# Substitutions in a minibinder against a PemK/MazF family toxin

Target, a type II toxin-antitoxin system PemK/MazF family toxin from Bacillaceae: MKPGDIYNVDFPFKPPFPPDGNNSKKRPALIIAISPDGTALALMVKITGSAPTLKYPNRIEIVHWSQANLDKESYAEIDTEEQFDLKEANTYRGTLNPLDFNNILSEYIKLKSRTRHTRRPAR

Starting design, an 81-residue minibinder: MEEERERREELEILDEIIFVLLAKFTLLGELGREVERAMREGNSEELVELITRLKEMMKEVLEELIEVEREYREVEEELEQ

Predicted complex (target, then binder):
Amino acid sequence: MKPGDIYNVDFPFKPPFPPDGNNSKKRPALIIAISPDGTALALMVKITGSAPTLKYPNRIEIVHWSQANLDKESYAEIDTEEQFDLKEANTYRGTLNPLDFNNILSEYIKLKSRTRHTRRPAR
Amino acid sequence: MEEERERREELEILDEIIFVLLAKFTLLGELGREVERAMREGNSEELVELITRLKEMMKEVLEELIEVEREYREVEEELEQ
Repeated sequence: MKPGDIYNVDFPFKPPFPPDGNNSKKRPALIIAISPDGTALALMVKITGSAPTLKYPNRIEIVHWSQANLDKESYAEIDTEEQFDLKEANTYRGTLNPLDFNNILSEYIKLKSRTRHTRRPAR
Repeated sequence: MEEERERREELEILDEIIFVLLAKFTLLGELGREVERAMREGNSEELVELITRLKEMMKEVLEELIEVEREYREVEEELEQ
């Protein structure tokens, strides 16, 4: 496994939680970083079929979704990240085209930089 | 004490950015191997395209590294007072 790989993992719902008490769902997720000590601990972002909206503005298009073994137009939700232990029963799905992955990483970096600057405006 | 905690949280964000930038080095390595393959096969049209892609990605990564280095130094200087 490596950065750019997609696994099906249990991603938690954001509040408000669904009324049936289920607070997570199996979803494709993109590995954007792996622990350097060789454990299966991975930083991942959620992949969704839903385009960006005002409520969810940080969905970045995966242009070559079929090459990544996704079955429809898909987006990386770069503000929805979690750490996962991939030693558990998670299923490999595909690997992003390098151009799509580079674009998603660039947008992730920009988002994190804006988050830092929001805490302390430049002027 | 509260300001120091905020500055250390900013360093954590910057550490994460650096970590993600390391994933781009994996992509650069893959692209470099494709360049080597194209040279071996004598495919000059593909070789030029691959070198162009490599160059553009390296420029982007360099710009990102320059920015994160600047920001990291800024936060560290504020912690040292």

## The binding site

The binder's two helices lay along a helical stretch of the target running from P98 to R119. In the middle, binder I17, V20 and L21 of helix 1 covered a hydrophobic patch formed by target L105, Y108 and I109. Beside it, binder K24 and E60 hydrogen-bonded to target N102 and S106. At one end, binder glutamates formed salt bridges with target R116, R119 and R120, while toward the other, helix 1 reached target P3 and P98.

All structures and binding outcomes described here were computed, and none was measured. Each mutant was made from and compared with the working design, the best design up to that point.

## The hydrophobic patch and its flanks

The mutant V20I/M57Q/E60H was predicted to destabilize the complex severely. Binder V20 had rested on target L105, Y108 and I109, while on helix 2, M57 had contacted target N102 and E60 had hydrogen-bonded to N102 and S106. No reliable binding mode emerged. Crowding of the patch or loss of hydrogen bonds could have been responsible, but the substitutions were not tested separately.

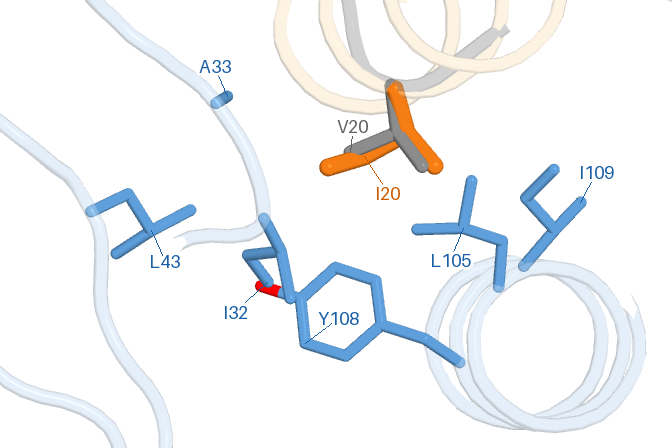
Binder V20I near target L105, Y108 and I109, with the old side chain in gray, the new one in orange and target residues in blue. Only one of the repeated predictions is pictured each time, with dashes for its possible hydrogen bonds; a bond that most other predictions lack is treated as absent in the text.

With A23E, K24I and V75A, predicted affinity fell sharply. Binder A23 had sat against target P3 and F101, K24 had hydrogen-bonded to N102 and S106, and V75 had only grazed R116. The mutant could not be placed with confidence. It may have suffered from a charge in nonpolar surroundings, from the missing lysine amine, or from both.

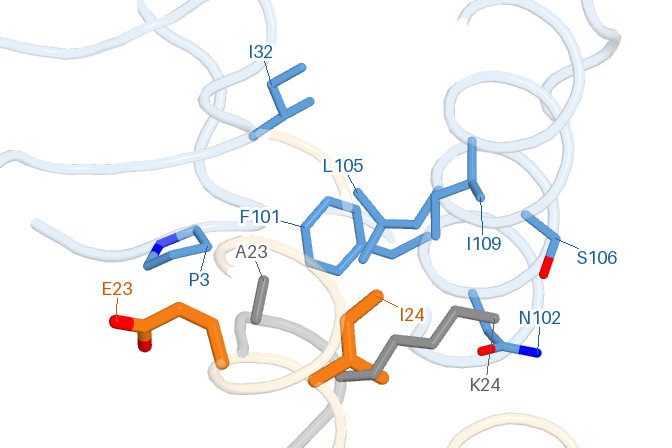
A23E and K24I overlaid on the earlier pose, with target P3, F101, N102 and S106.

I17T alone produced a large predicted loss. The isoleucine had packed against target I109 and K112, and without it the binder's position was uncertain. Threonine is also branched but is smaller and polar, which suggests that this central site needed more hydrocarbon surface.

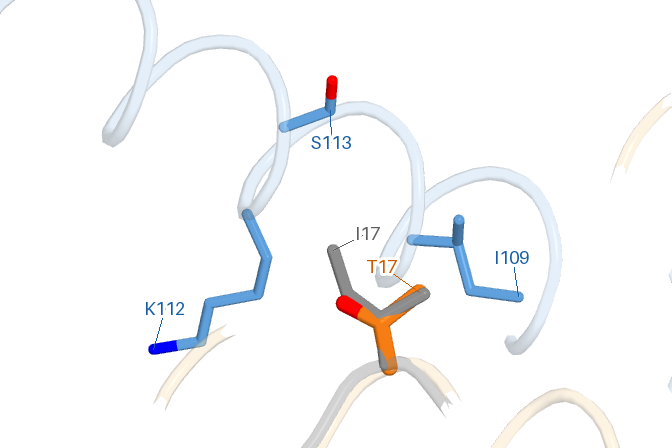
I17T overlaid on the earlier pose, with target I109, K112 and S113.

Combining E9K, E10V and E71K lowered predicted affinity steeply. Binder E9 had paired with target R119, E10 with R116 and R120, and E71 with R116. No dependable pose remained. Removing these acids and setting lysines opposite arginines probably turned attraction into repulsion, though each substitution's share was unknown.

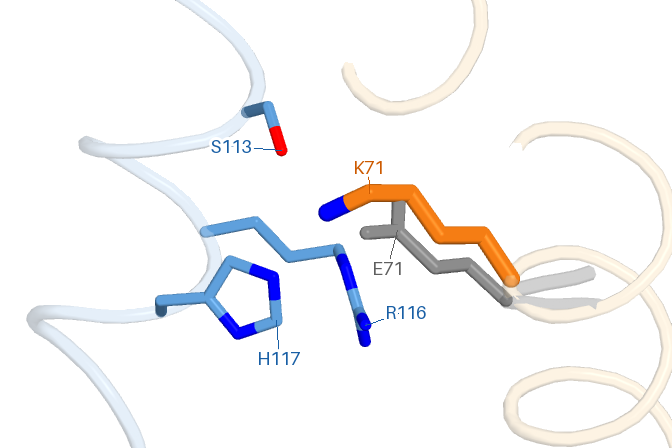
E71K overlaid on the earlier pose, with target S113, R116 and H117.

A23L with T52S was predicted to stabilize the complex, and this mutant became the working design. Binder L23 kept the contact with target P3 and exchanged F101 for L105, whereas position 52 on helix 2 had no persistent target contact before or after. Elsewhere, packing was lost between binder E10 and target R120, and between binder F19 and target P36. Leucine's reach toward the hydrophobic patch may have helped, but its effect was not isolated.

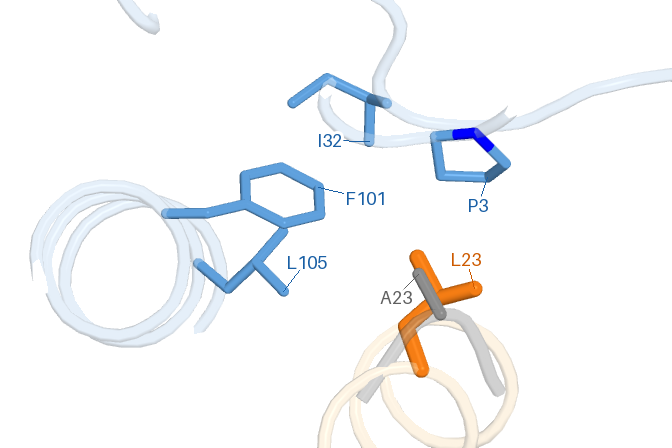
A23L among target P3, I32, F101 and L105.

## Charged positions along helix 1

E6R brought a large predicted loss. Binder E6, near the start of helix 1, had made no lasting target contact, and the mutant's placement was unreliable, so contacts did not explain the result. Longer-range repulsion from the target's arginines was one possibility.

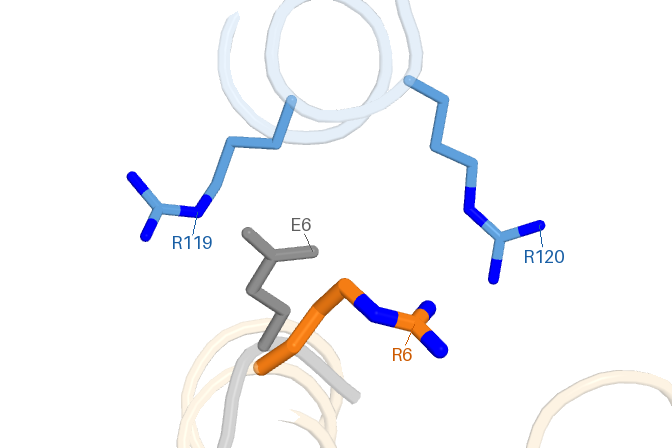
E6R overlaid on the earlier pose, with target R119 and R120.

K24H was predicted to destabilize the complex strongly. Binder K24 had lain against target N102 and L105 while hydrogen-bonding to N102 and S106, and the mutant had no well-defined pose. Histidine, shorter and mostly neutral, probably could not reproduce lysine's combination of a flexible nonpolar stem and a hydrogen-bonding tip.

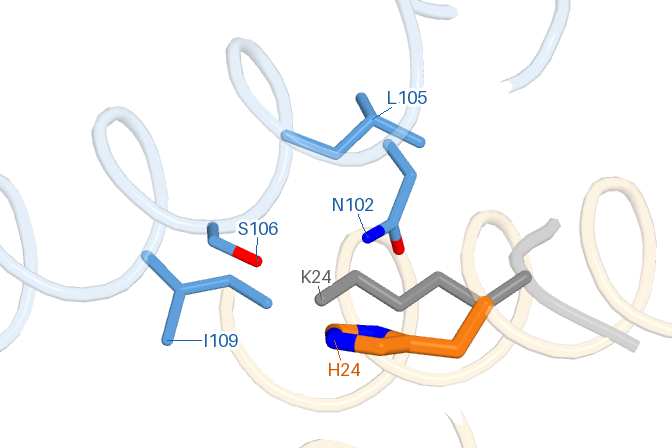
K24H overlaid on the earlier pose, with target N102, L105 and S106.

For E30L, predicted affinity dropped far below that of the working design. Binder E30, late in helix 1, had only brushed target P98, yet the mutant could not be positioned reliably. So marginal a contact did not account for the loss.

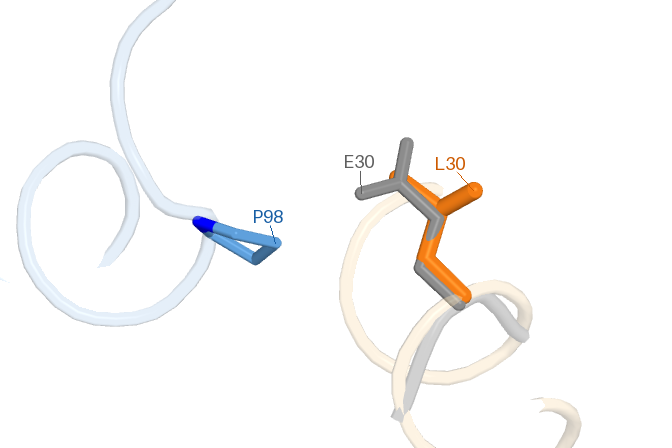
E30L overlaid on the earlier pose, with target P98.

## Around target R116

The pair F19K and E71R gave a large predicted loss. Binder E71 on helix 2 had formed a salt bridge with target R116 and a hydrogen bond with H117, whereas R71 put a like charge beside R116. Binder E10 also lost its bridge to target R120, and binder L14 its contact with R116. Position 19 had no stable contact in either form, making repulsion at 71 the likelier, though unproven, cause.

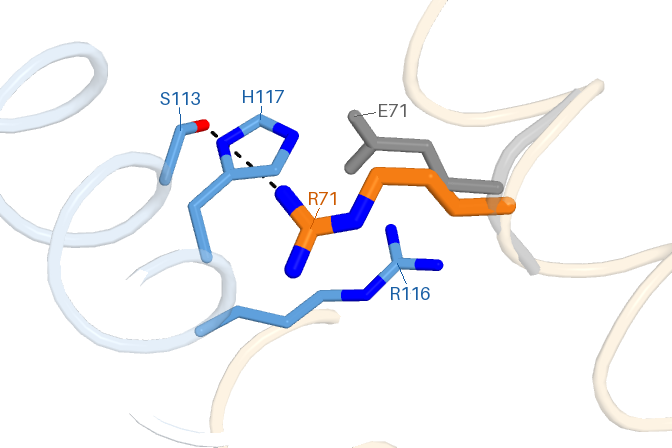
E71R beside target S113, R116 and H117.

Predicted affinity fell sharply with E71L. Leucine could supply neither the salt bridge to target R116 nor the hydrogen bond to H117, and no trustworthy pose was found. Nonpolar bulk was apparently no substitute for the carboxylate.

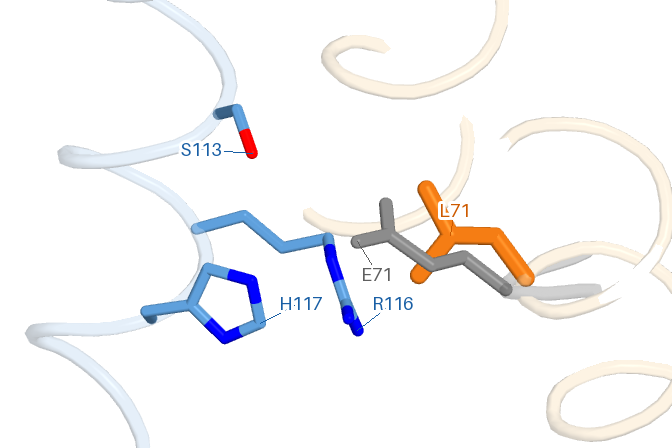
E71L overlaid on the earlier pose, with target S113, R116 and H117.

E71K on its own was predicted to destabilize the complex greatly. It replaced an acidic partner of target R116 with a positive charge and left the binding mode unresolved. Together with the leucine and arginine mutants, this pointed to a need for negative charge at binder position 71.

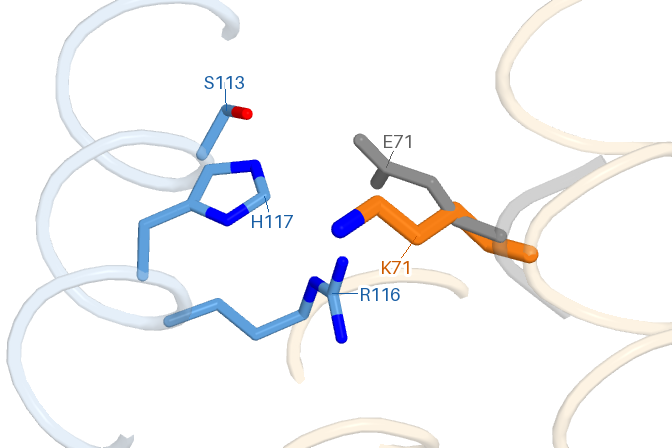
E71K superimposed on the earlier pose, beside target S113, R116 and H117.

E10D led to a large fall in predicted affinity. Binder E10 had bridged target R116 and R120, but D10 held no consistent contact, and the bridge from binder E9 to target R119 also disappeared. Aspartate keeps the charge and is one methylene shorter, so reach appeared to matter here.

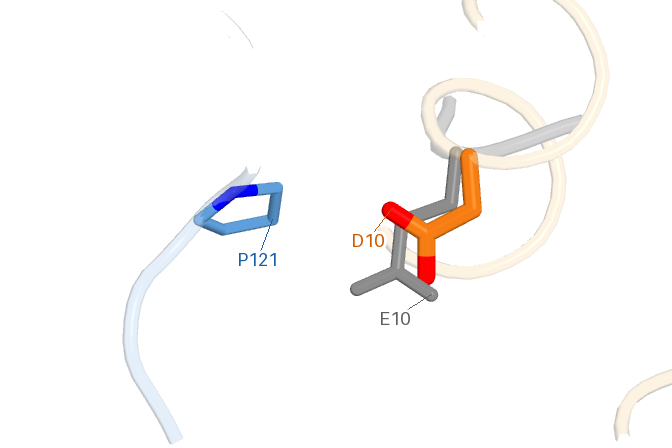
E10D with target P121, the old binder overlaid on the new pose.

## Along the target helix from L99

R53N yielded a predicted gain and was carried into the working design. On binder helix 2, both arginine and asparagine contacted target L99, so the contacts offered no clear explanation. A smaller, neutral side chain may have been easier to accommodate beside that leucine.

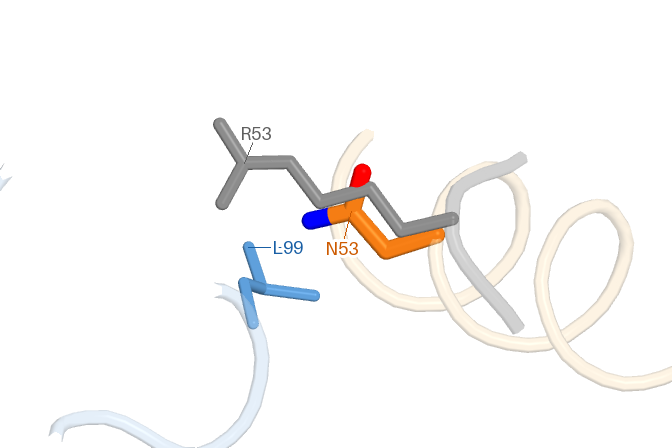
R53N beside target L99.

The combination K24I/L31F/E64N was predicted to destabilize the complex severely. Binder K24 had hydrogen-bonded to target N102 and S106, E64 had bonded to S106, and L31 had lightly touched L99. The mutant's pose was uncertain. The loss fitted the earlier replacements of K24, although the other substitutions could have contributed.

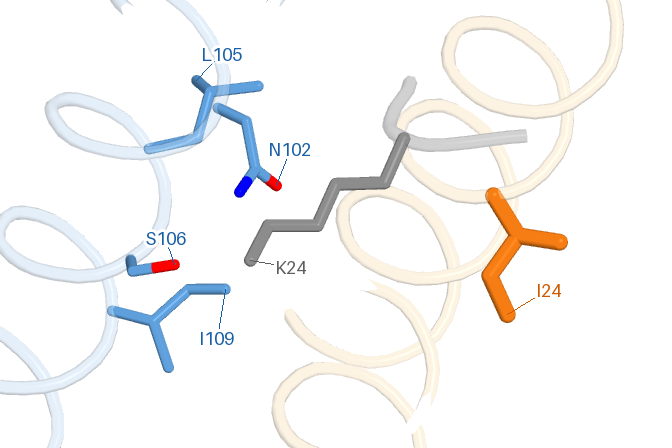
K24I overlaid on the earlier pose, with target N102, L105 and S106.

L14D, N53D and E71K together caused a large predicted loss. Binder L14 and E71 had both engaged target R116, and N53 had rested against L99. No convincing pose was obtained. E71K had already been damaging alone, so little could be inferred about either aspartate.

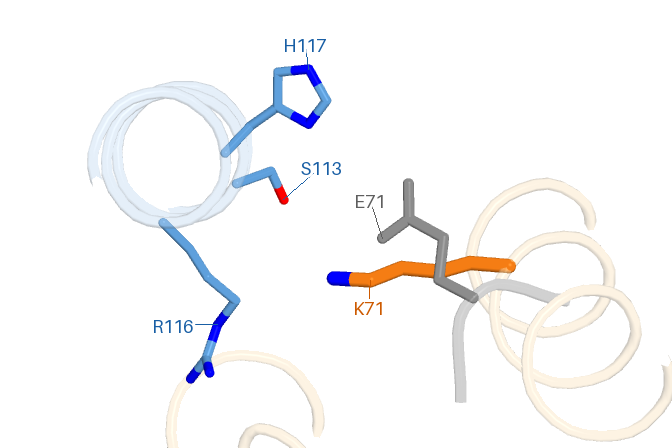
E71K near target S113, R116 and H117.

## The edge near target I32 and P36

Predicted affinity rose with L23S, which entered the working design. Binder S23 kept the contact with target P3, gave up L105 and formed a hydrogen bond to the backbone of I32. Binder F19, E30 and L31 gained contacts with target P36, K2 and P98, respectively, while binder K24 stopped packing against N102. The small hydroxyl side chain may have let helix 1 settle against this edge, outweighing any benefit of leucine's bulk.

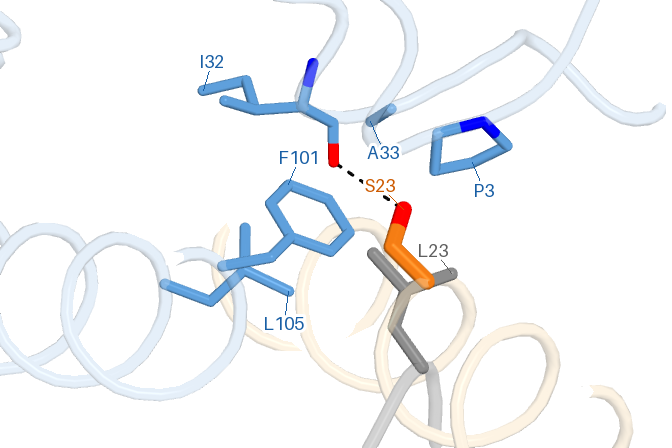
L23S among target P3, I32, A33, F101 and L105.

The mutant F19L/L31V/E71D was predicted to stabilize the complex and became the working design. Binder L19 touched target A33 as well as P36, V31 retained P98, and binder E64 gained contact with target I109. Binder D71 preserved the salt bridge to target R116 without the hydrogen bond to H117, suggesting that charge mattered more than that bond. The gain could not be assigned to any one substitution.

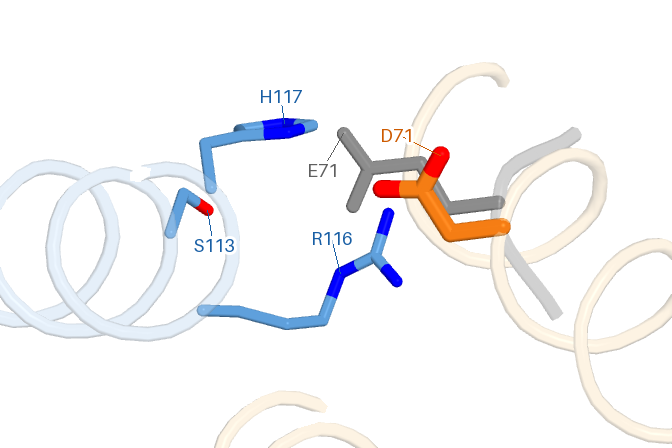
E71D beside target S113, R116 and H117.

## The whole interface

The best design overall carried F19L, A23S, L31V, T52S, R53N and E71D. Its interface was modelled with confidence, and its predicted affinity was far above that of the starting design.

Final design: MEEERERREELEILDEIILVLLSKFTLLGEVGREVERAMREGNSEELVELISNLKEMMKEVLEELIEVERDYREVEEELEQ

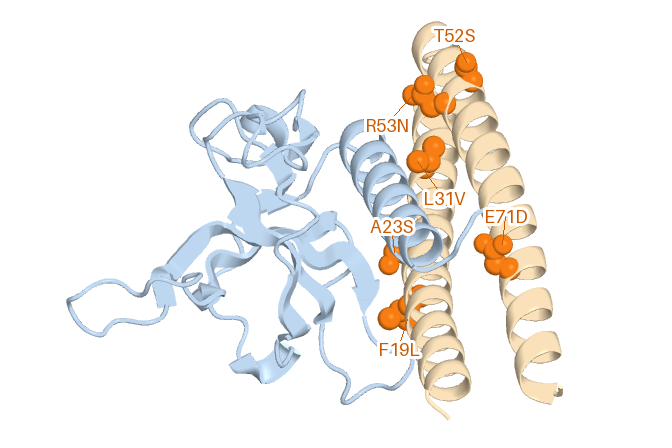
The final complex, with the target in pale blue, the binder in pale orange and side chains that differ from the start as orange spheres.

The predictions favored a hydrophobic center, with binder I17, V20 and L21 over target L105, Y108 and I109, although only I17 was tested alone. Next to it, they favored a long hydrogen-bond donor, K24, which shared target N102 and S106 with binder E60. At the edge, the preferred design had a small serine at 23 bonding to the target backbone, aliphatic residues at 19 and 31, and a neutral asparagine at 53.

Opposite the target's arginines, the predictions favored acids: the full length of glutamate at binder position 10, and either glutamate or aspartate at 71. They disfavored a positive or nonpolar residue at 71, a small polar one at 17, and every tested replacement of K24. The losses with E6R and E30L also argued against assuming that glutamates with little target contact are free to change.